# Tuning a nanobody's interface with a PqqD family protein

The starting design was a 124-residue nanobody (VHH) against a PqqD family protein from an Anaerolineales bacterium, whose sequence may be a single domain.

Target: MTSQLIPAPPAGVISRRLDNETILVSPDAGKIRVLNEVGSHIWQLINGQNNVAAIEAALTAHYNVAPEQVRQDVRAFLDDLTRRGLLEWQTVNTA

Starting nanobody: QVQLQESGGGLVQAGGSLRLSCAASGRTSSLRIVGWFRQAPGKEREFVAAIVLRNGFTYDADSVKGRFAISRDNAKNTVYLQMNSLKPEDTAVYYCAAVGSNRYEFSIDDLQYWGQGTQVTVSS

Backbone model:
Amino acid sequence: MTSQLIPAPPAGVISRRLDNETILVSPDAGKIRVLNEVGSHIWQLINGQNNVAAIEAALTAHYNVAPEQVRQDVRAFLDDLTRRGLLEWQTVNTA
Amino acid sequence: QVQLQESGGGLVQAGGSLRLSCAASGRTSSLRIVGWFRQAPGKEREFVAAIVLRNGFTYDADSVKGRFAISRDNAKNTVYLQMNSLKPEDTAVYYCAAVGSNRYEFSIDDLQYWGQGTQVTVSS
């Protein structure tokens, strides 16, 4: 189910990469989130074109970490961003 | 383990300026994000501005953008809010707030440290 959904930045979320970190600011200006290096890499893949499986595969290839650990960490990260209003989800046209 | 103390509030005429200070003490090396909120009587506390201490990123609320500027002096463990072109609607108690390095989000619902507040009153 989630492999058919694509995470994307919500309208109005501001992101700025500084060094190895990424700063996210929500539209209501009351939330500022700092992403570490791994979170910044995941965020770079959140461009409206990668489903969750693609993000997991890219991180597994990059960090040489067990795929199950990557899956768990990525999904927890995406769920957390969703709960905080810093992520939205789009439906894939899979016909 | 961190205490925040605001200073610099007071009475000022519209169009004037004030600089607020937020001095941090205790385990200040653990601080990550410091910012300002304000609360006018009968209104909810609202975000004003914040700074990420390590890299200097700042963000200002739309209502104060262009008039207020947040800055830091890490050697003194102090964050400043320069308030220019003040308006009567800026009248509020201003609170310094912060999160430490074990936190990555600065939001009103998740702040670890709050100061006691300093009153700013802008007369017409």

Numbering runs sequentially along each chain, not by an antibody scheme. All structures and outcomes here came from computation, and none was measured.

The nanobody lay mainly against the target's strands. In CDR2, F57 and Y59 covered a largely hydrophobic patch around target V25, and R54 formed a salt bridge with target E21. CDR3 made backbone hydrogen bonds to target I32 and V34, while its E105 paired with target R33 and R84. Each candidate was built on the running best and compared with it.

## CDR2 and the target's strands

The first candidate was A50F, at an alanine that only grazed target I32. The modelled interface deteriorated sharply, and no reliable pose emerged. There was probably too little room for a ring.

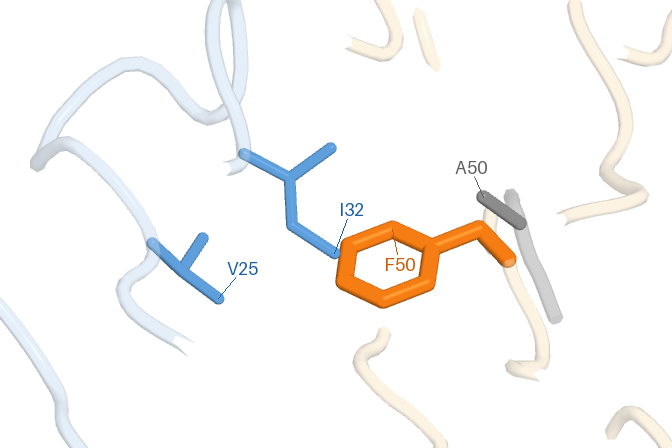
A50F near target V25 and I32, with the old side chain gray, the new one orange and target residues blue. The close-ups each come from a single predicted structure, whose polar contacts are dashed; the text counts only contacts that most of the models share.

F57D replaced a ring lying across target R16, L18, I23 and V25. It was predicted to be neutral and was not kept. The aspartate merely brushed R16, but binder I33 and F47 gained contacts with target I32 and P27, respectively, perhaps compensating. Binder D62 also came near the like-charged target D28.

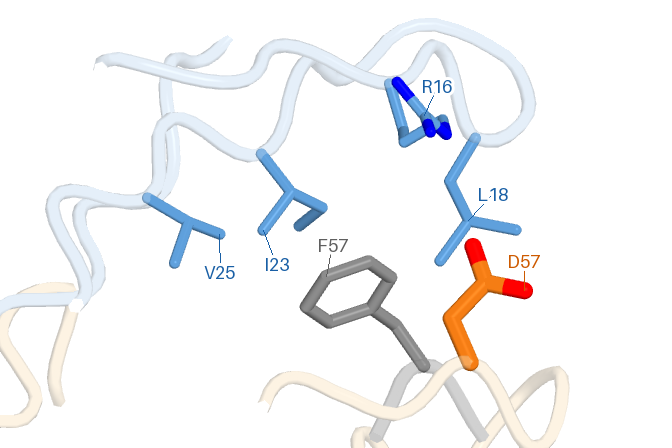
F57D with target R16, L18, I23 and V25.

Y59N shortened a side chain that rested on target I14 and V25. The candidate ranked about level, leaving the running best unchanged. Asparagine kept V25 and traded I14 for target I32, which binder I33 also engaged, so the new packing may have offset the loss.

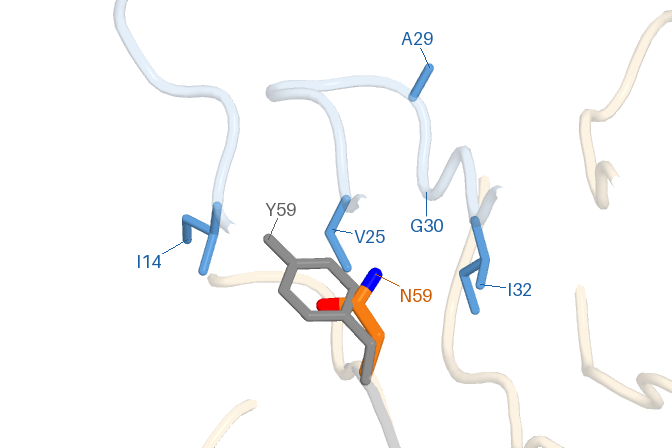
Y59N with target I14, V25, A29, G30 and I32.

## CDR3 and the hydrophobic patch

F106M altered a residue whose backbone hydrogen-bonded to that of target I32. Predicted binding was far weaker, with no dependable pose. Methionine can make the same backbone bond, so the ring may have mattered for holding CDR3 in shape.

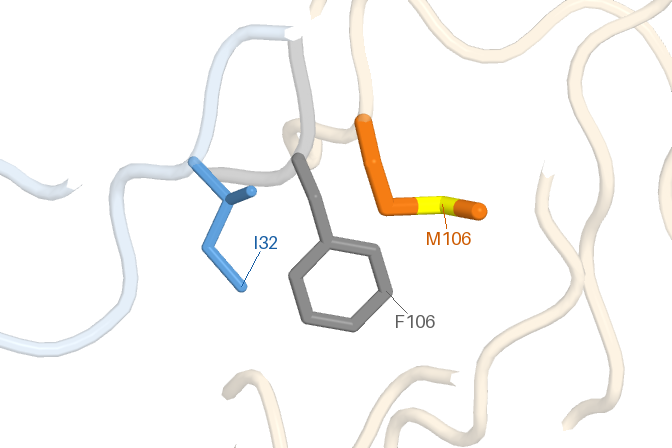
F106M beside target I32.

E105D trimmed the acid that bridged target R33 and R84. The modelled interface was essentially unchanged, and glutamate stayed. Aspartate preserved both salt bridges, and binder V52 picked up target V34. In this setting, the shorter acid apparently reached far enough.

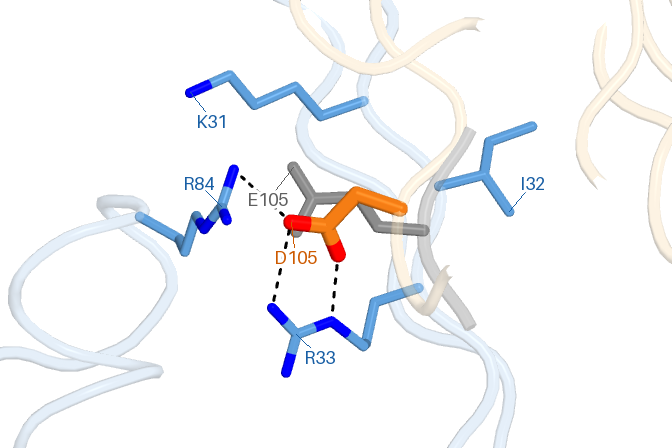
E105D with target K31, I32, R33 and R84.

Next came S107L, at a serine lying against target K31. The mutation was expected to hurt. Leucine still touched K31, and binder V52 gained target V34, so the contacts offer no clear explanation. A greasy side chain may be poorly suited to this charged surface.

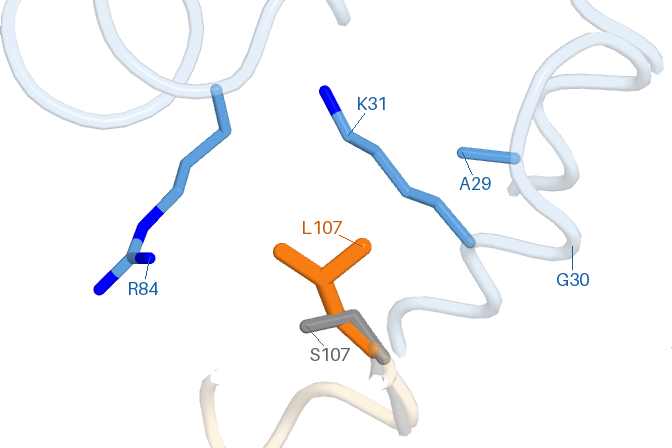
S107L with target A29, G30, K31 and R84.

F57V put a small branched residue in place of the ring covering target R16, L18, I23 and V25. It ranked lower, and its pose was uncertain. Since aspartate had been tolerated here, losing the ring cannot be the whole reason. Valine's branching close to the backbone may have disturbed the local conformation.

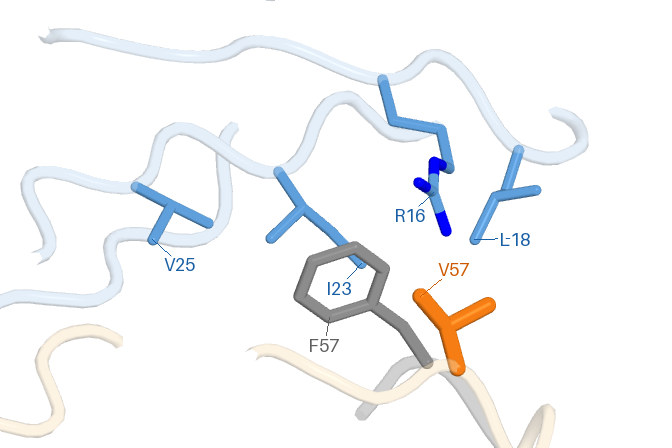
F57V with target R16, L18, I23 and V25.

In CDR1, I33M changed a residue that scarcely reached target I32 and V34. It was predicted to be beneficial and became the running best. Methionine settled against both residues, probably because its longer, flexible chain could span the gap to these hydrophobic partners.

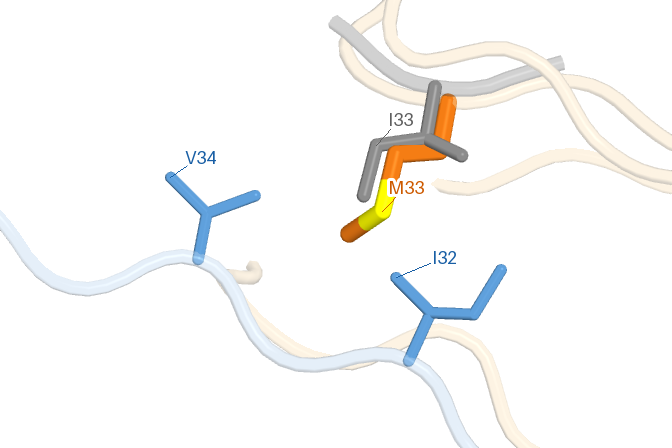
I33M with target I32 and V34.

## Charged contacts and their aromatic neighbors

Y59F/E105Q removed a hydroxyl and a charge. In the running best, binder Y59 contacted target I14, V25 and P27, while binder E105 formed salt bridges with target K31, R33 and R84. The pair ranked far lower and gave no trustworthy pose. Neutralizing the acid beside a basic cluster is a plausible cause, though neither mutation was tried alone.

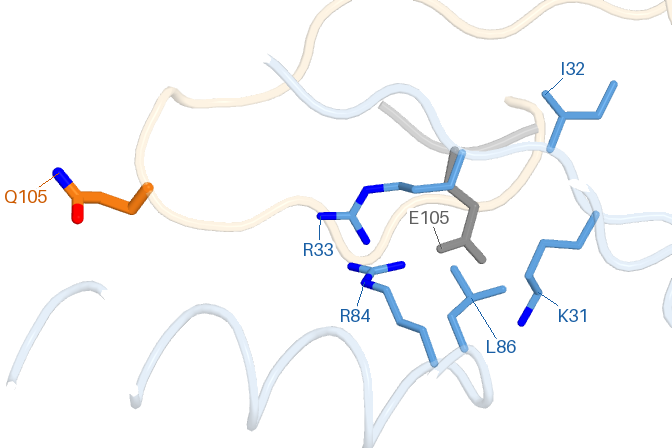
E105Q, superimposed on the earlier design's pose, with target K31, I32, R33, R84 and L86.

In N55Y/Y104R, the original asparagine lightly touched target L18, E21 and I23, and the original tyrosine lay on target V34, bonded backbone to backbone. The modelled interface improved, and both mutations were carried forward.

Binder Y55 packed against target L18, D19 and E21 and hydrogen-bonded to E21. Binder R104 kept the backbone pairing, added another hydrogen bond to the V34 backbone, reached target N36 and formed a salt bridge with E21, which binder R54 gave up. Binder V52 gained target I23, while F47 lost target I32. A hydrogen-bonding ring and a positive charge both plausibly suit this acidic region, but their contributions could not be separated.

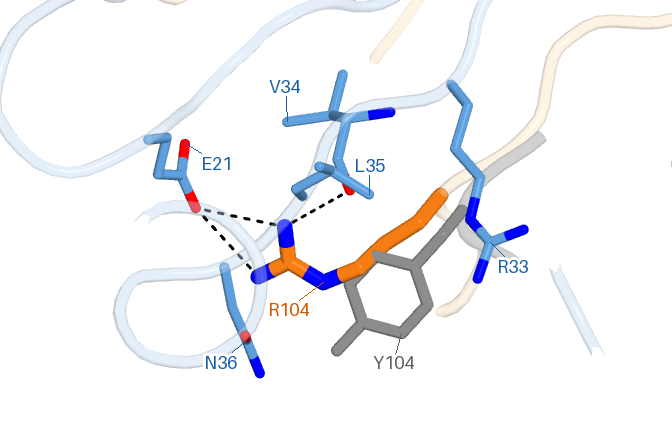
Y104R with target E21, R33, V34, L35 and N36.

A50D placed an acid at the position just touching target I32. It was predicted to be strongly deleterious, and the complex could not be modelled with confidence. Aspartate likely added both bulk and an unpaired charge beside a hydrophobic residue.

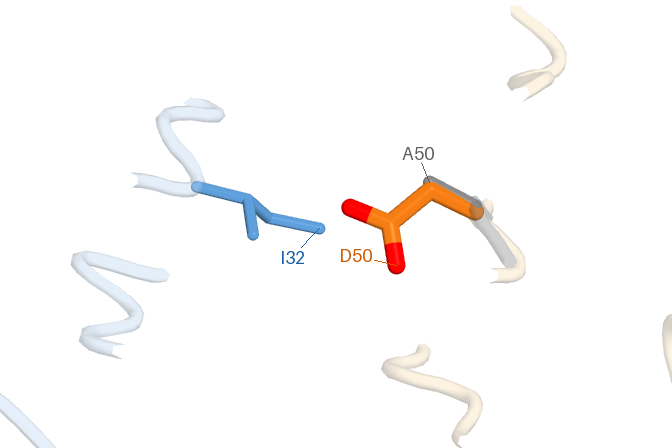
A50D, superimposed on the earlier design's pose, beside target I32.

A50Y swapped the same alanine, with its slight contact to target I32, for tyrosine. Predicted binding was much weaker. The ring did pack against I32, but the nanobody shifted. Binder R32 and R54 found salt bridges with target E21 and D19, respectively, while binder R104 lost E21 and Y59 lost target P27. Together with the phenylalanine and aspartate results, this suggested a space too tight for larger residues.

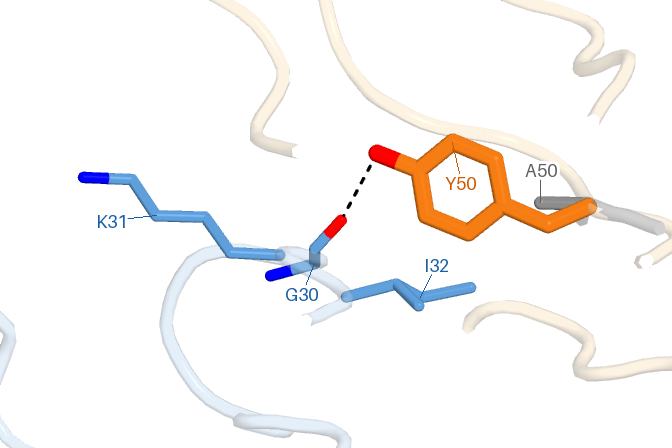
A50Y with target G30, K31 and I32.

Y59W/E105I enlarged the ring on target I14, V25 and P27 and replaced the acid serving target K31, R33 and R84. The modelled interface deteriorated greatly. Tryptophan touched target V25 and I32, while isoleucine contacted only target V34. The vanished salt bridges again pointed toward the acid, although the tryptophan may have shared the blame.

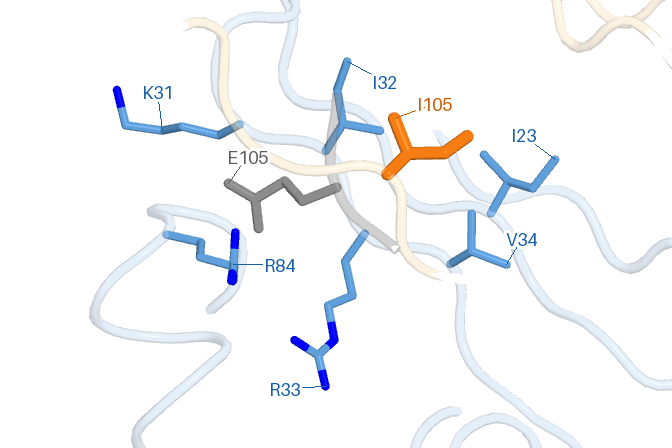
E105I with target I23, K31, I32, R33, V34 and R84.

Y55D exchanged the tyrosine on target L18, D19 and E21 for an acid. It was expected to hurt substantially. Aspartate kept L18 and paired with target R16, and binder R54 bridged to D19 and E21. However, the tyrosine's hydrogen bond disappeared, binder F57 lost target L18 and I23, and binder M33 lost target V34. A negative charge near the target's acids may have unsettled the surrounding packing.

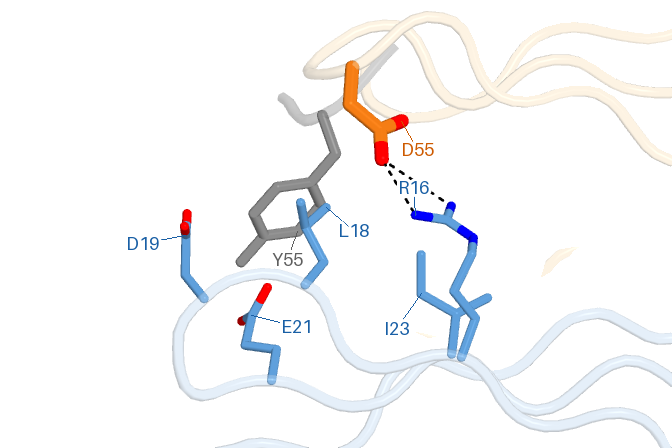
Y55D with target R16, L18, D19, E21 and I23.

## The basic cluster and the V25 patch

D110Q changed a CDR3 residue that had no consistent contact with the target. It ranked higher and became the running best. Glutamine lay against target R84, and binder D109 gained a salt bridge to that arginine. Binder E105 stopped packing against R84 but kept its salt bridge. Removing a neighboring negative charge may have freed D109 to engage.

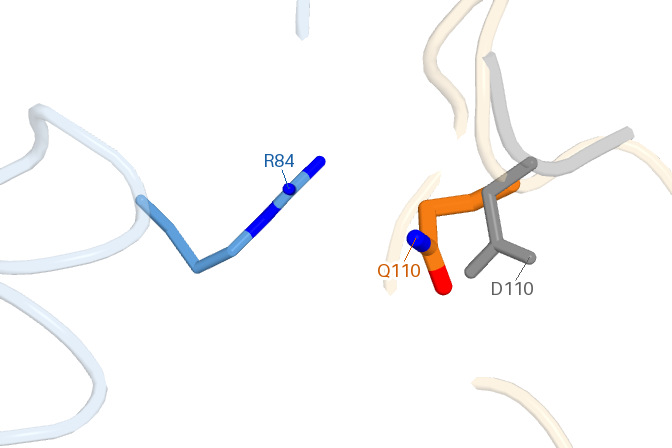
D110Q beside target R84.

E105D was then tried on this background, where the glutamate bridged target K31, R33 and R84. This time, predicted binding was weaker. Aspartate held R33 and R84 but lost K31. Binder D109 and Q110 both let go of R84, and binder Y59 lost target P27, though F47 gained target A29. The shorter acid had sufficed earlier but apparently could not support this wider network.

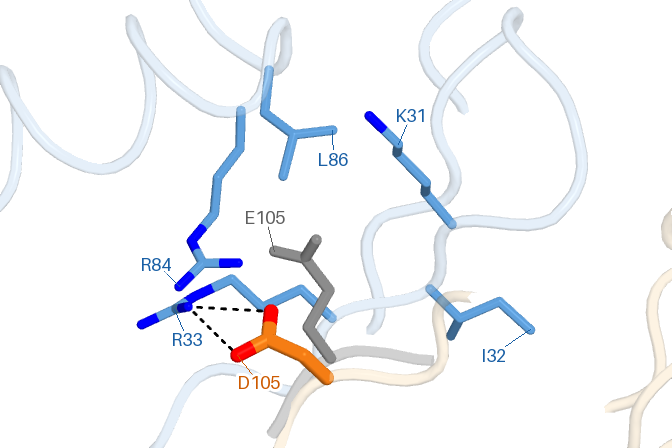
E105D with target K31, I32, R33, R84 and L86.

Y59I replaced the ring spanning target I14, V25 and P27. The candidate ranked far lower. Isoleucine retained only V25, and despite some new contacts elsewhere, binder Y55 lost packing on target E21 and R104 lost a hydrogen bond to target V34. Asparagine had been tolerated on the starting background, so either isoleucine's branched shape fitted poorly or the ring had since become more important.

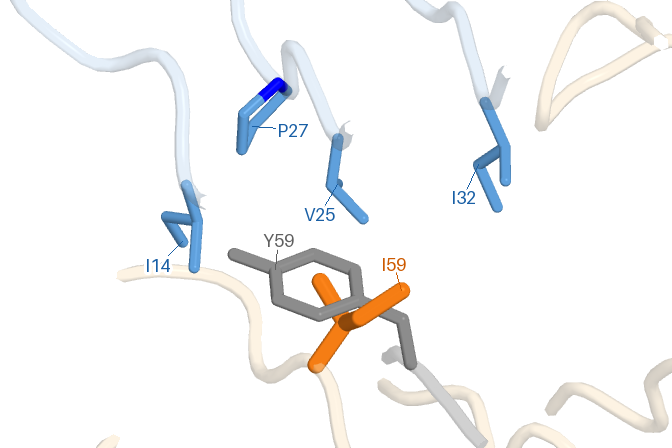
Y59I with target I14, V25, P27 and I32.

## What the target wants from a binder

The best design overall carried I33M/N55Y/Y104R/D110Q. It ranked far higher than the start, and its interface was predicted with confidence.

Final nanobody: QVQLQESGGGLVQAGGSLRLSCAASGRTSSLRMVGWFRQAPGKEREFVAAIVLRYGFTYDADSVKGRFAISRDNAKNTVYLQMNSLKPEDTAVYYCAAVGSNRREFSIDQLQYWGQGTQVTVSS

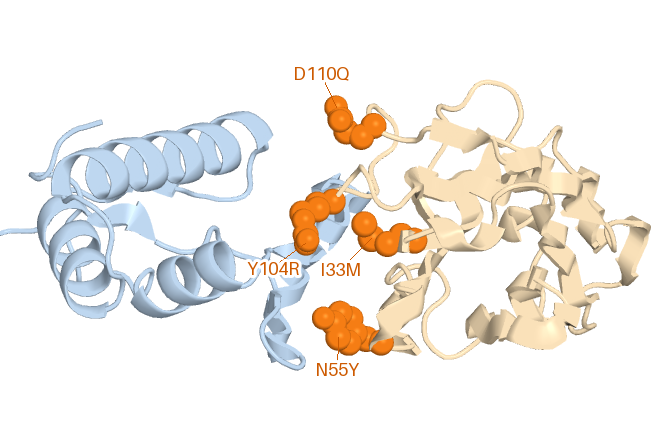
The whole final complex, with the target pale blue, the binder pale orange and side chains that differ from the start as orange spheres.

The predictions favored hydrophobic coverage of the target's strands, with matching charges on either side. Binder M33 supplied flexible reach to target I32 and V34, while F57 and Y59 covered the patch around target V25. CDR3 paired with the target's backbone through positions 104 and 106, with phenylalanine preferred to methionine at 106.

Around target E21, the models favored the combination of a hydrogen-bonding tyrosine at binder position 55 and arginine at 104. For target K31, R33 and R84, they favored a full-length glutamate at binder position 105, supported by D109 and a neutral glutamine at 110.

The predictions argued against enlarging binder A50, putting an acid at 55 or leucine at 107, and using valine at 57 or isoleucine at 59. Removing the charge at 105 also looked risky, although that was only tried alongside changes at 59.